Client: Let's start with the surface the binder covers, a patch of helices, strands and loops on a BrnT family toxin from bacteria. The binder is a nanobody, a single antibody domain that reaches its target mainly through three loops, CDR1, CDR2 and CDR3.
The target sequence: MRYERDEDKRLANLEKHGLDLADADLVYEHQQKLTVPCKTTHEERWQDFAEVDGILAVLTCVYTRRNDTVRFISFRYASRKERKVYYGADR
The starting nanobody: QVQLQESGGGLVQPGGSLRLSCAASGSDFITYVFGWYRQAPGKQRELVAAIYILGTTEYADSVKGRFTISRDNAKNTVYLQMNSLKPEDTAVYYCTAEDMITGDEYWGQGTQVTVSS

Backbone model:
């Protein structure tokens, strides 16, 4: 599995969310993640959610997948609404 | 109440080294980005270094290769290792913390660094 990211998006994500897209694999590779499709109309995108042990918080990443390559688009803390969905799915 | 306390400043000869520490208290800092700013007399405050939530760092061009920012999350402490110090590094250095969830920003009182013969 190969990971990639746009450098401009990586810098924007650091500025906006304080998180580096280079670390989004912490969510993508999480064995207890919740995956949902994004409702965009122009390309297939996925959103993963996971409670990352070292952070003790629900994190989420958005990505596209092509062959063996995953391109991360965003990486942030889950919103309150998203956390409710995440914990509800783990019942 | 968030508090930031800097230490480690002082007088040092050109070419010398100092290590600044910033002890953070009063919150859980898991969602915080930390930084060091400096301000010399008569000049505007400038970013020196930042360390993001999962460890990515950023440096001003003027200090790249000489300064290193780090954080110890267990101690809620941020460090600035300053090597190869120059007279132009003379300034008051401020530790900063920003909560990326709320946008709240906190500043320490500053510690003086003086690089002189």
What does that patch offer?

Consultant: A mixture. The target's Leu14, Leu19, Leu26, Ile55, Leu59 and Phe75 are greasy, while its Arg10, Glu15, Lys16, Asp20 and Asp23 carry charge. Gly18 and Gly54 have no side chains, so the backbone is exposed there. Residues are numbered straight along each chain, not by an antibody scheme. The structures and the verdicts on binding are all computed, and no experiment has tested them.

Client: Take I30S first, in CDR1. The model finds no settled way to dock the starting sequence, so I can't say what Ile30 touches. Is the I30S variant predicted to bind the target more strongly?

Consultant: No, it is predicted to bind more weakly, so the starting sequence remains the parent sequence. Ser30 has no dependable contacts either. The substitution trades a greasy side chain for a small polar one, but the model can't show why that hurts.

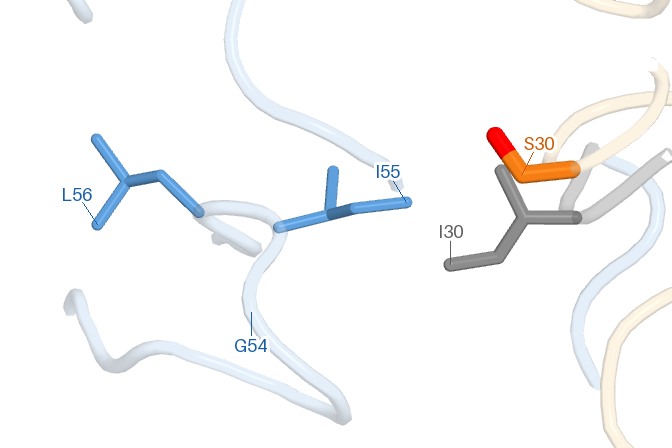
Close-up of I30S, with the old side chain in gray, the new one in orange and the target's Gly54, Ile55 and Leu56 in blue. In every panel, a dashed line is a polar contact in that particular model; the description keeps to bonds found in a majority of the models.

Client: Next, two neighbors in CDR2 change together, Y52N and I53L. Their old contacts are equally unknown. Tell me if the pair compromises binding.

Consultant: Yes, binding is predicted to be compromised, and the parent sequence stands. The docking remains unsettled. Y52N removes an aromatic ring and I53L only rearranges a greasy side chain, but nothing here separates their effects.

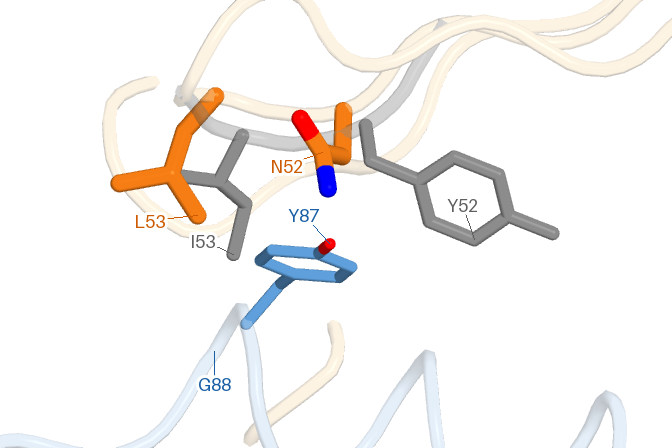
Close-up of Y52N and I53L, with the old binder laid onto the new pose and the target's Tyr87 and Gly88 drawn.

Client: Now I30Y in CDR1 with T56N in CDR2, again with no reliable contacts beforehand. Does this variant bind the target more tightly than the parent sequence does?

Consultant: No, less tightly, by prediction, and neither substitution is kept. Tyr30 is much bulkier than Ile30, while Asn56 is a modest polar swap. With no settled pose, the contacts can't explain the loss.

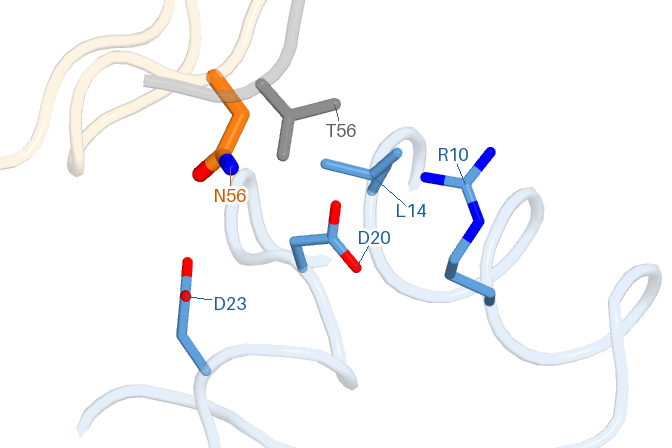
Close-up of T56N, with the target's Arg10, Leu14, Asp20 and Asp23 drawn.

Client: On to CDR3 and M100Y, which replaces a flexible greasy chain with an aromatic ring bearing a hydroxyl. Met100 has no known partner yet. Is this variant predicted to be the better binder?

Consultant: No, it is predicted to be worse, and Met100 stays. Tyr100 gains no trustworthy contact, so the reason is open.

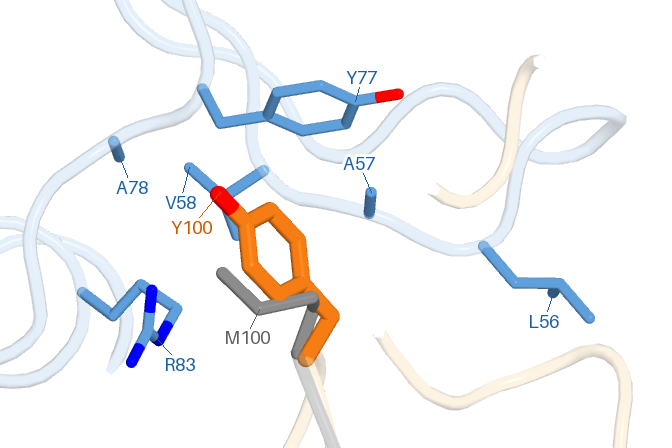
Close-up of M100Y, with the old binder laid onto the new pose and the target's Leu56, Ala57, Val58, Tyr77, Ala78 and Arg83 drawn.

Client: Also in CDR3, E98K turns a negative charge into a positive one. Glu98 has no known contact. What is the predicted consequence for target engagement?

Consultant: Probably much stronger engagement. Lys98 is carried forward into a new parent sequence, and the model now docks the binder in a readable way. Yet Lys98 itself holds no lasting contact with the target. The charge reversal may act indirectly, but the contacts don't show how.

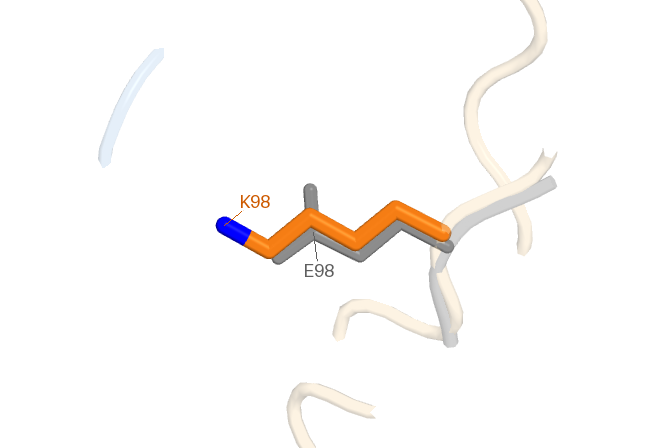
Close-up of E98K, where no target residue is close enough to be drawn.

Client: With contacts to read, let's revisit M100Y. Met100 now packs against the target's His17 and Gly18. Does the binder bind the target better with Tyr100?

Consultant: No, far worse, the model predicts, so Met100 stays. Oddly, Tyr100 keeps both neighbors, adds Lys16, and its side chain hydrogen-bonds to the backbone of the target's Glu15. The contacts look richer, so they don't explain the result.

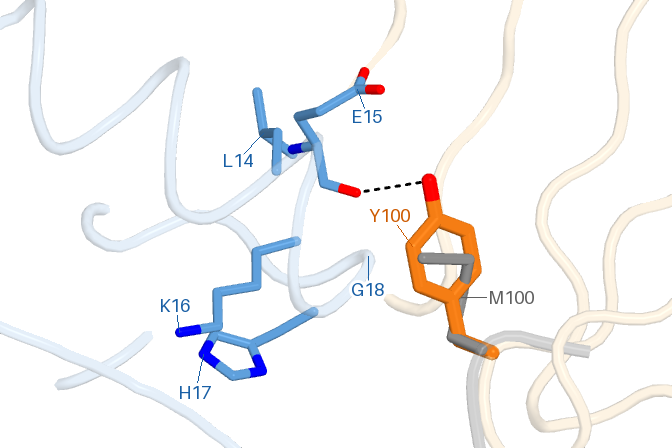
Close-up of M100Y, with the target's Leu14, Glu15, Lys16, His17 and Gly18 drawn.

Client: Then L54F in CDR2 with I101L in CDR3. Leu54 sits against the target's Leu19, Asp23, Ile55 and Phe75, and Ile101 against its Tyr77. Is this variant predicted to bind more strongly?

Consultant: No, it is predicted to bind much more weakly, and both substitutions are dropped. The settled pose disappears, taking those contacts with it. All four side chains are greasy, so a clash of polarity is an unlikely cause, and the pair leaves open which change matters.

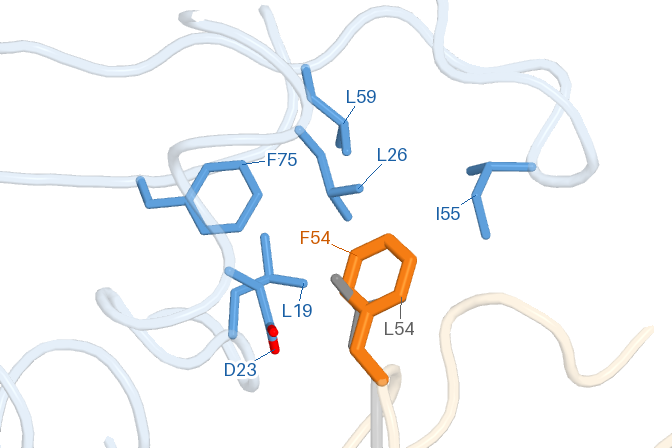
Close-up of L54F, with the target's Leu19, Asp23, Leu26, Ile55, Leu59 and Phe75 drawn.

Client: Two more in CDR2: I53Y and T56D. Ile53 shares a backbone-to-backbone hydrogen bond with the target's Gly18 and packs on Gly18, Leu19 and Tyr77. Thr56 touches Leu14 and Asp20 and hydrogen-bonds to Asp20. Do these compromise binding?

Consultant: Yes, badly, according to the prediction, and the parent sequence is unchanged. No settled pose survives. Asp56 would place a negative charge near the target's negative Asp20, a likely source of repulsion, though the bulkier Tyr53 could be just as responsible.

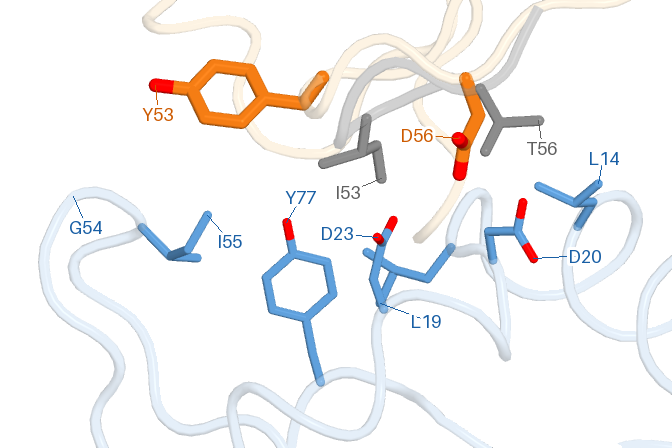
Close-up of I53Y and T56D, with the variant laid onto the earlier design's pose and the target's Leu14, Leu19, Asp20, Asp23, Gly54, Ile55 and Tyr77 drawn.

Client: What about I53M alone, starting from those same Ile53 contacts? Does it bind more tightly than the parent sequence does?

Consultant: No, less tightly, by prediction, so Ile53 is retained. Met53 still packs on the target's Gly18, Leu19 and Tyr77, but the backbone hydrogen bond with Gly18 is gone. Methionine is also more flexible than isoleucine, which may make it a less steady fit.

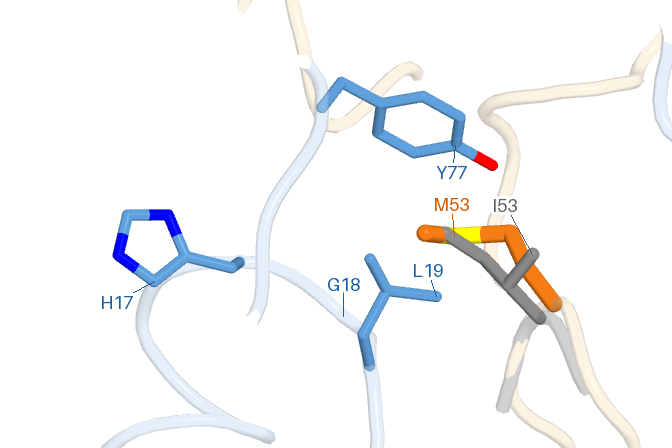
Close-up of I53M, with the target's His17, Gly18, Leu19 and Tyr77 drawn.

Client: Now tryptophan twice in CDR2, Y52W and L54W. Tyr52 rests on the target's Leu14 and Gly18, and Leu54 on Leu19, Asp23, Ile55 and Phe75. Is this predicted to be the better binder?

Consultant: No, it is predicted to be far worse, and neither tryptophan is kept. Trp52 holds its two neighbors, while Trp54 adds the target's Leu26 and Val52 and a hydrogen bond to Asp53. But the whole pose shifts, and Ile53 loses its packing on Gly18 and Leu19 along with its backbone bond to Gly18. The added bulk probably forces that shift, though the pair doesn't say which ring does it.

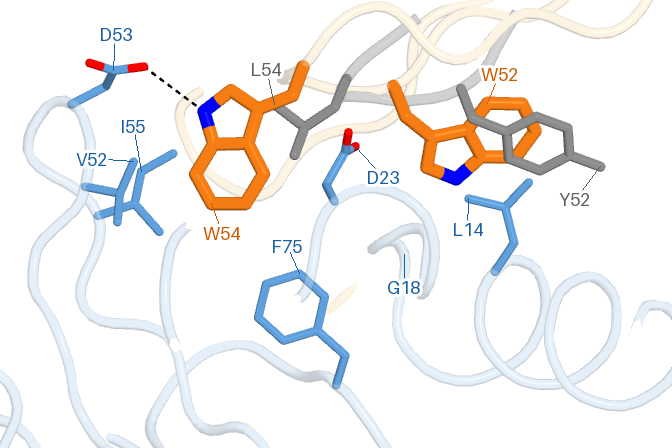
Close-up of Y52W and L54W, with the target's Leu14, Gly18, Asp23, Val52, Asp53, Ile55 and Phe75 drawn.

Client: Back to I30S, on the parent sequence with Lys98. Ile30 packs on the target's Ile55, and its backbone hydrogen-bonds to Tyr77. What does the model expect for engagement?

Consultant: Probably no real change, and Ile30 stays in the parent sequence. Ser30 gives up the packing on Ile55 but keeps the hydrogen bond to Tyr77. That bond comes from the binder's backbone, so it needn't depend on the side chain, which may be why little is lost.

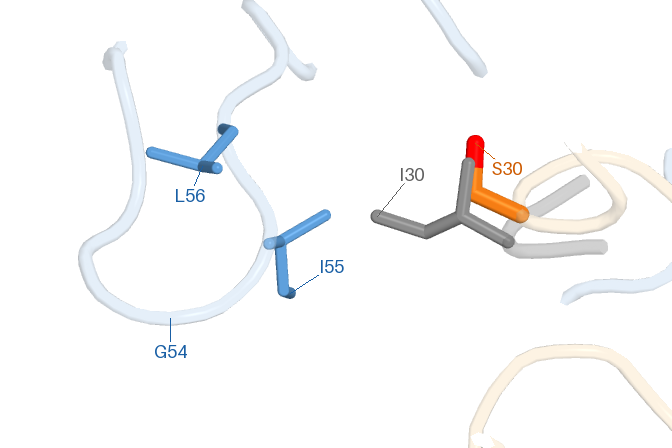
Close-up of I30S, with the target's Gly54, Ile55 and Leu56 drawn.

Client: Suppose I30S comes with L54F. The old contacts are the ones we've covered: Ile30 with Ile55 and Tyr77, Leu54 with Leu19, Asp23, Ile55 and Phe75. Does the binder bind better with both?

Consultant: Yes, better, the model predicts, and Ser30 and Phe54 both join the parent sequence. Phe54 keeps Leu54's neighbors and adds the target's Leu26, Val52 and Leu59. Ser30 packs on Ile55, and its side chain hydrogen-bonds to the backbone of Leu56, which the binder's Asp28 now touches too. Ile53 loses its backbone bond to Gly18 and its packing there. The larger aromatic ring probably suits this greasy area, but since I30S alone changes little and L54F alone is untried, the gain may belong to the combination.

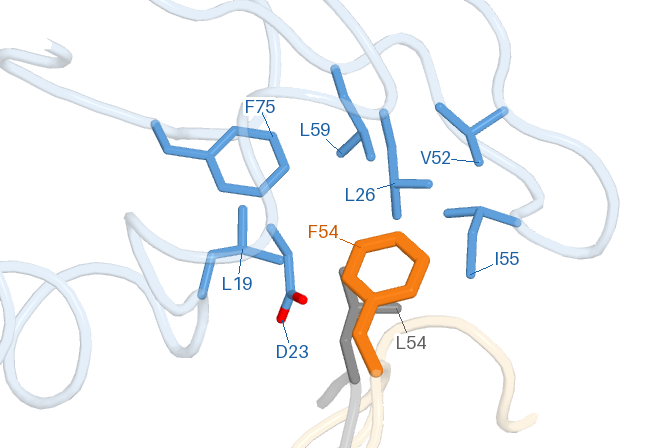
Close-up of L54F, with the target's Leu19, Asp23, Leu26, Val52, Ile55, Leu59 and Phe75 drawn.

Client: What if position 30 goes back, S30I, together with I53V? Ser30 has the Ile55 and Leu56 contacts you describe, and Ile53 packs on the target's Leu19. Is this variant predicted to bind more strongly?

Consultant: No, it is predicted to bind more weakly, so Ser30 and Ile53 stay. Ile30 still packs on Ile55 but can't make the side-chain hydrogen bond to Leu56, and Asp28 loses Leu56 as well. Val53, one carbon shorter, only grazes the target's Gly18, Leu19, Ile55 and Tyr77. Either loss could contribute.

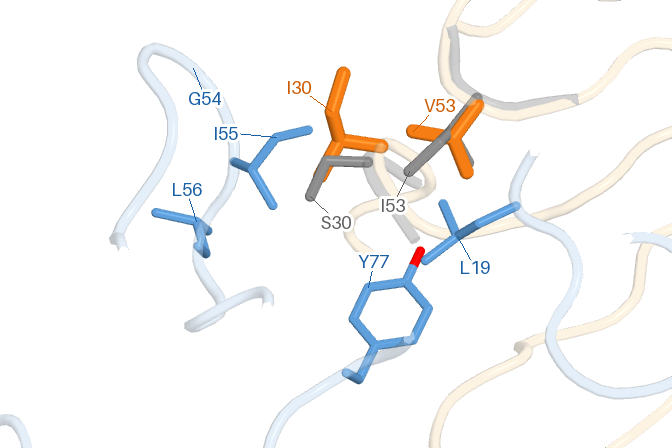
Close-up of S30I and I53V, with the target's Leu19, Gly54, Ile55, Leu56 and Tyr77 drawn.

Client: Staying in CDR1, consider D28Y with T31M. Asp28 packs on the target's Leu56 and Thr31 on its Tyr77. Would that compromise binding?

Consultant: Yes, severely, by prediction, and both original residues are kept. Tyr28 finds no lasting contact. Met31 still packs on Tyr77, which Ile53 now reaches too, but Ser30 loses both Ile55 and its hydrogen bond to Leu56. The bulk of Tyr28 may disturb the loop around Ser30, though Met31 can't be ruled out.

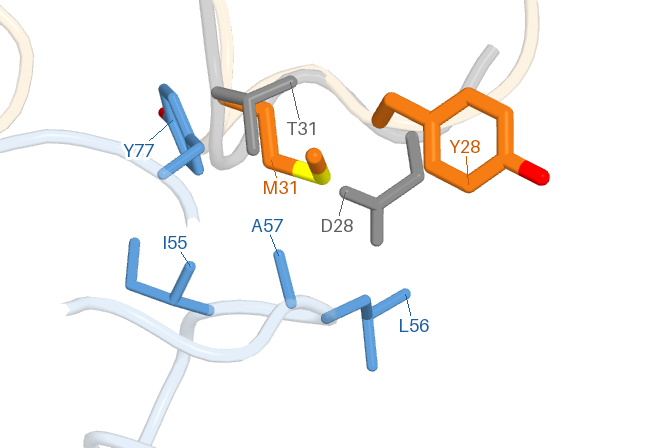
Close-up of D28Y and T31M, with the target's Ile55, Leu56, Ala57 and Tyr77 drawn.

Client: Next, V33I in CDR1 with I53F in CDR2. Val33 makes only faint contact with the target's Gly18, and Ile53 packs on Leu19. Does this variant bind more tightly than the parent sequence?

Consultant: No, much less tightly, the model suggests, and the parent sequence holds. The settled pose is lost. Both substitutions add greasy bulk, so crowding is a fair guess, but the two can't be told apart.

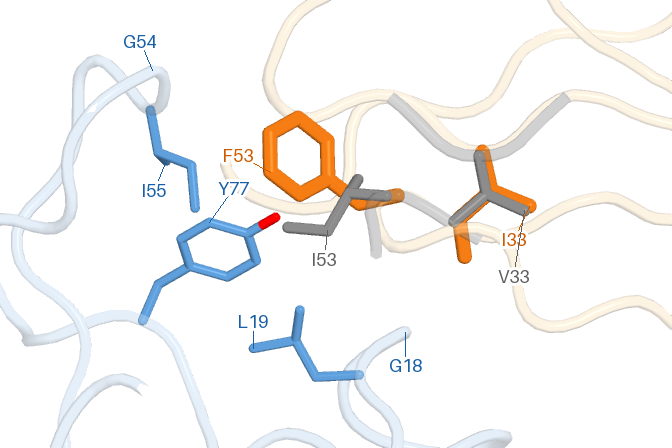
Close-up of V33I and I53F, with the target's Gly18, Leu19, Gly54, Ile55 and Tyr77 drawn.

Client: CDR3 again, with M100Y and I101L together. Met100 packs on the target's His17, Gly18 and Tyr77, and Ile101 on Tyr77. Is this predicted to be the better binder?

Consultant: Yes, it is predicted to be better, and Tyr100 and Leu101 are carried forward. Tyr100 keeps all three neighbors and adds the target's Lys16, while Leu101 keeps Tyr77 and adds Ala57. The broader packing may help. M100Y fared badly alone in two earlier parent sequences, so its value seems to depend on its surroundings, whether Leu101, the changes at 30 and 54, or all of them.

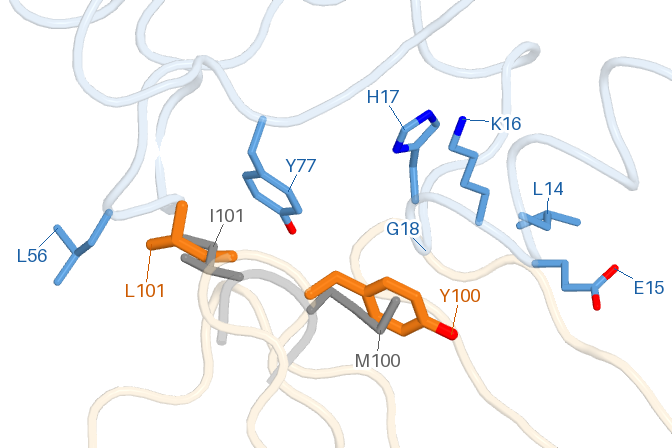
Close-up of M100Y and I101L, with the target's Leu14, Glu15, Lys16, His17, Gly18, Leu56 and Tyr77 drawn.

Client: And F54H with Y100K? Phe54 packs on the target's Leu19, Asp23, Leu26, Val52, Ile55, Leu59 and Phe75, and Tyr100 on Lys16, His17, Gly18 and Tyr77. What is the predicted consequence?

Consultant: Probably much weaker engagement, so Phe54 and Tyr100 remain. No settled pose is left. Histidine is more polar than phenylalanine and suits greasy neighbors less well, and Lys100 would bring a positive charge near the target's Lys16. Either could be to blame.

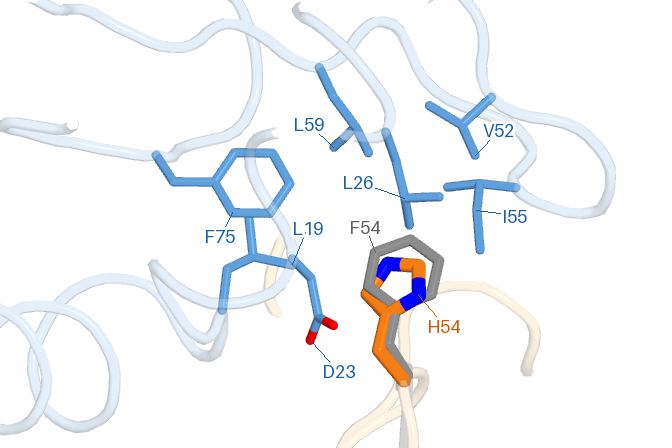
Close-up of F54H, with the variant laid onto the earlier design's pose and the target's Leu19, Asp23, Leu26, Val52, Ile55, Leu59 and Phe75 drawn.

Client: So where does that leave the best design?

Consultant: It is the parent sequence as it now stands, carrying I30S, L54F, E98K, M100Y and I101L, and it is predicted to bind far better than the starting sequence.
The best design: QVQLQESGGGLVQPGGSLRLSCAASGSDFSTYVFGWYRQAPGKQRELVAAIYIFGTTEYADSVKGRFTISRDNAKNTVYLQMNSLKPEDTAVYYCTAKDYLTGDEYWGQGTQVTVSS

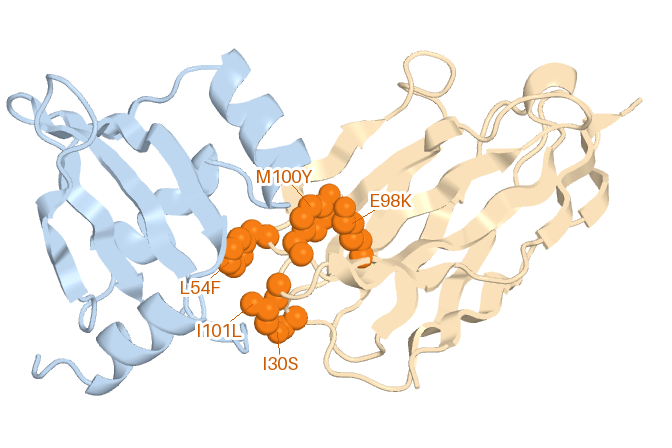
The whole final complex, with the target in pale blue, the binder in pale orange and the side chains that differ from the start shown as orange spheres.

Client: What, then, does this target want from a binder?

Consultant: The predictions favor a large, greasy aromatic at position 54, set among the target's Leu19, Leu26, Val52, Ile55, Leu59 and Phe75. Phenylalanine does well there alongside Ser30, while tryptophan and histidine fail, each with a partner change that shares the blame.

Position 53 favors isoleucine. Methionine alone is predicted to be worse, and leucine, valine, tyrosine and phenylalanine all appear in losing pairs. Beside it, the predictions favor keeping Tyr52 against the target's Leu14 and Gly18, and Thr56, which hydrogen-bonds to Asp20. An acid at 56 looks risky so close to that aspartate.

In CDR1, a small serine at 30 can reach the backbone of Leu56, though its benefit shows only alongside Phe54. Asp28 and Thr31 are best left alone, since changing both costs a great deal.

In CDR3, Tyr100 and Leu101 work as a pair against the target's Lys16, His17, Gly18, Ala57 and Tyr77, but neither is a safe change in every parent sequence. Lysine rather than glutamate at 98 brings a large predicted gain on its own, for reasons the contacts don't reveal.

What to avoid, then, is extra bulk in CDR1 and at 53, polar groups at 54, and the assumption that more contacts mean tighter binding: Tyr100 alone gains contacts and is still predicted to be far worse.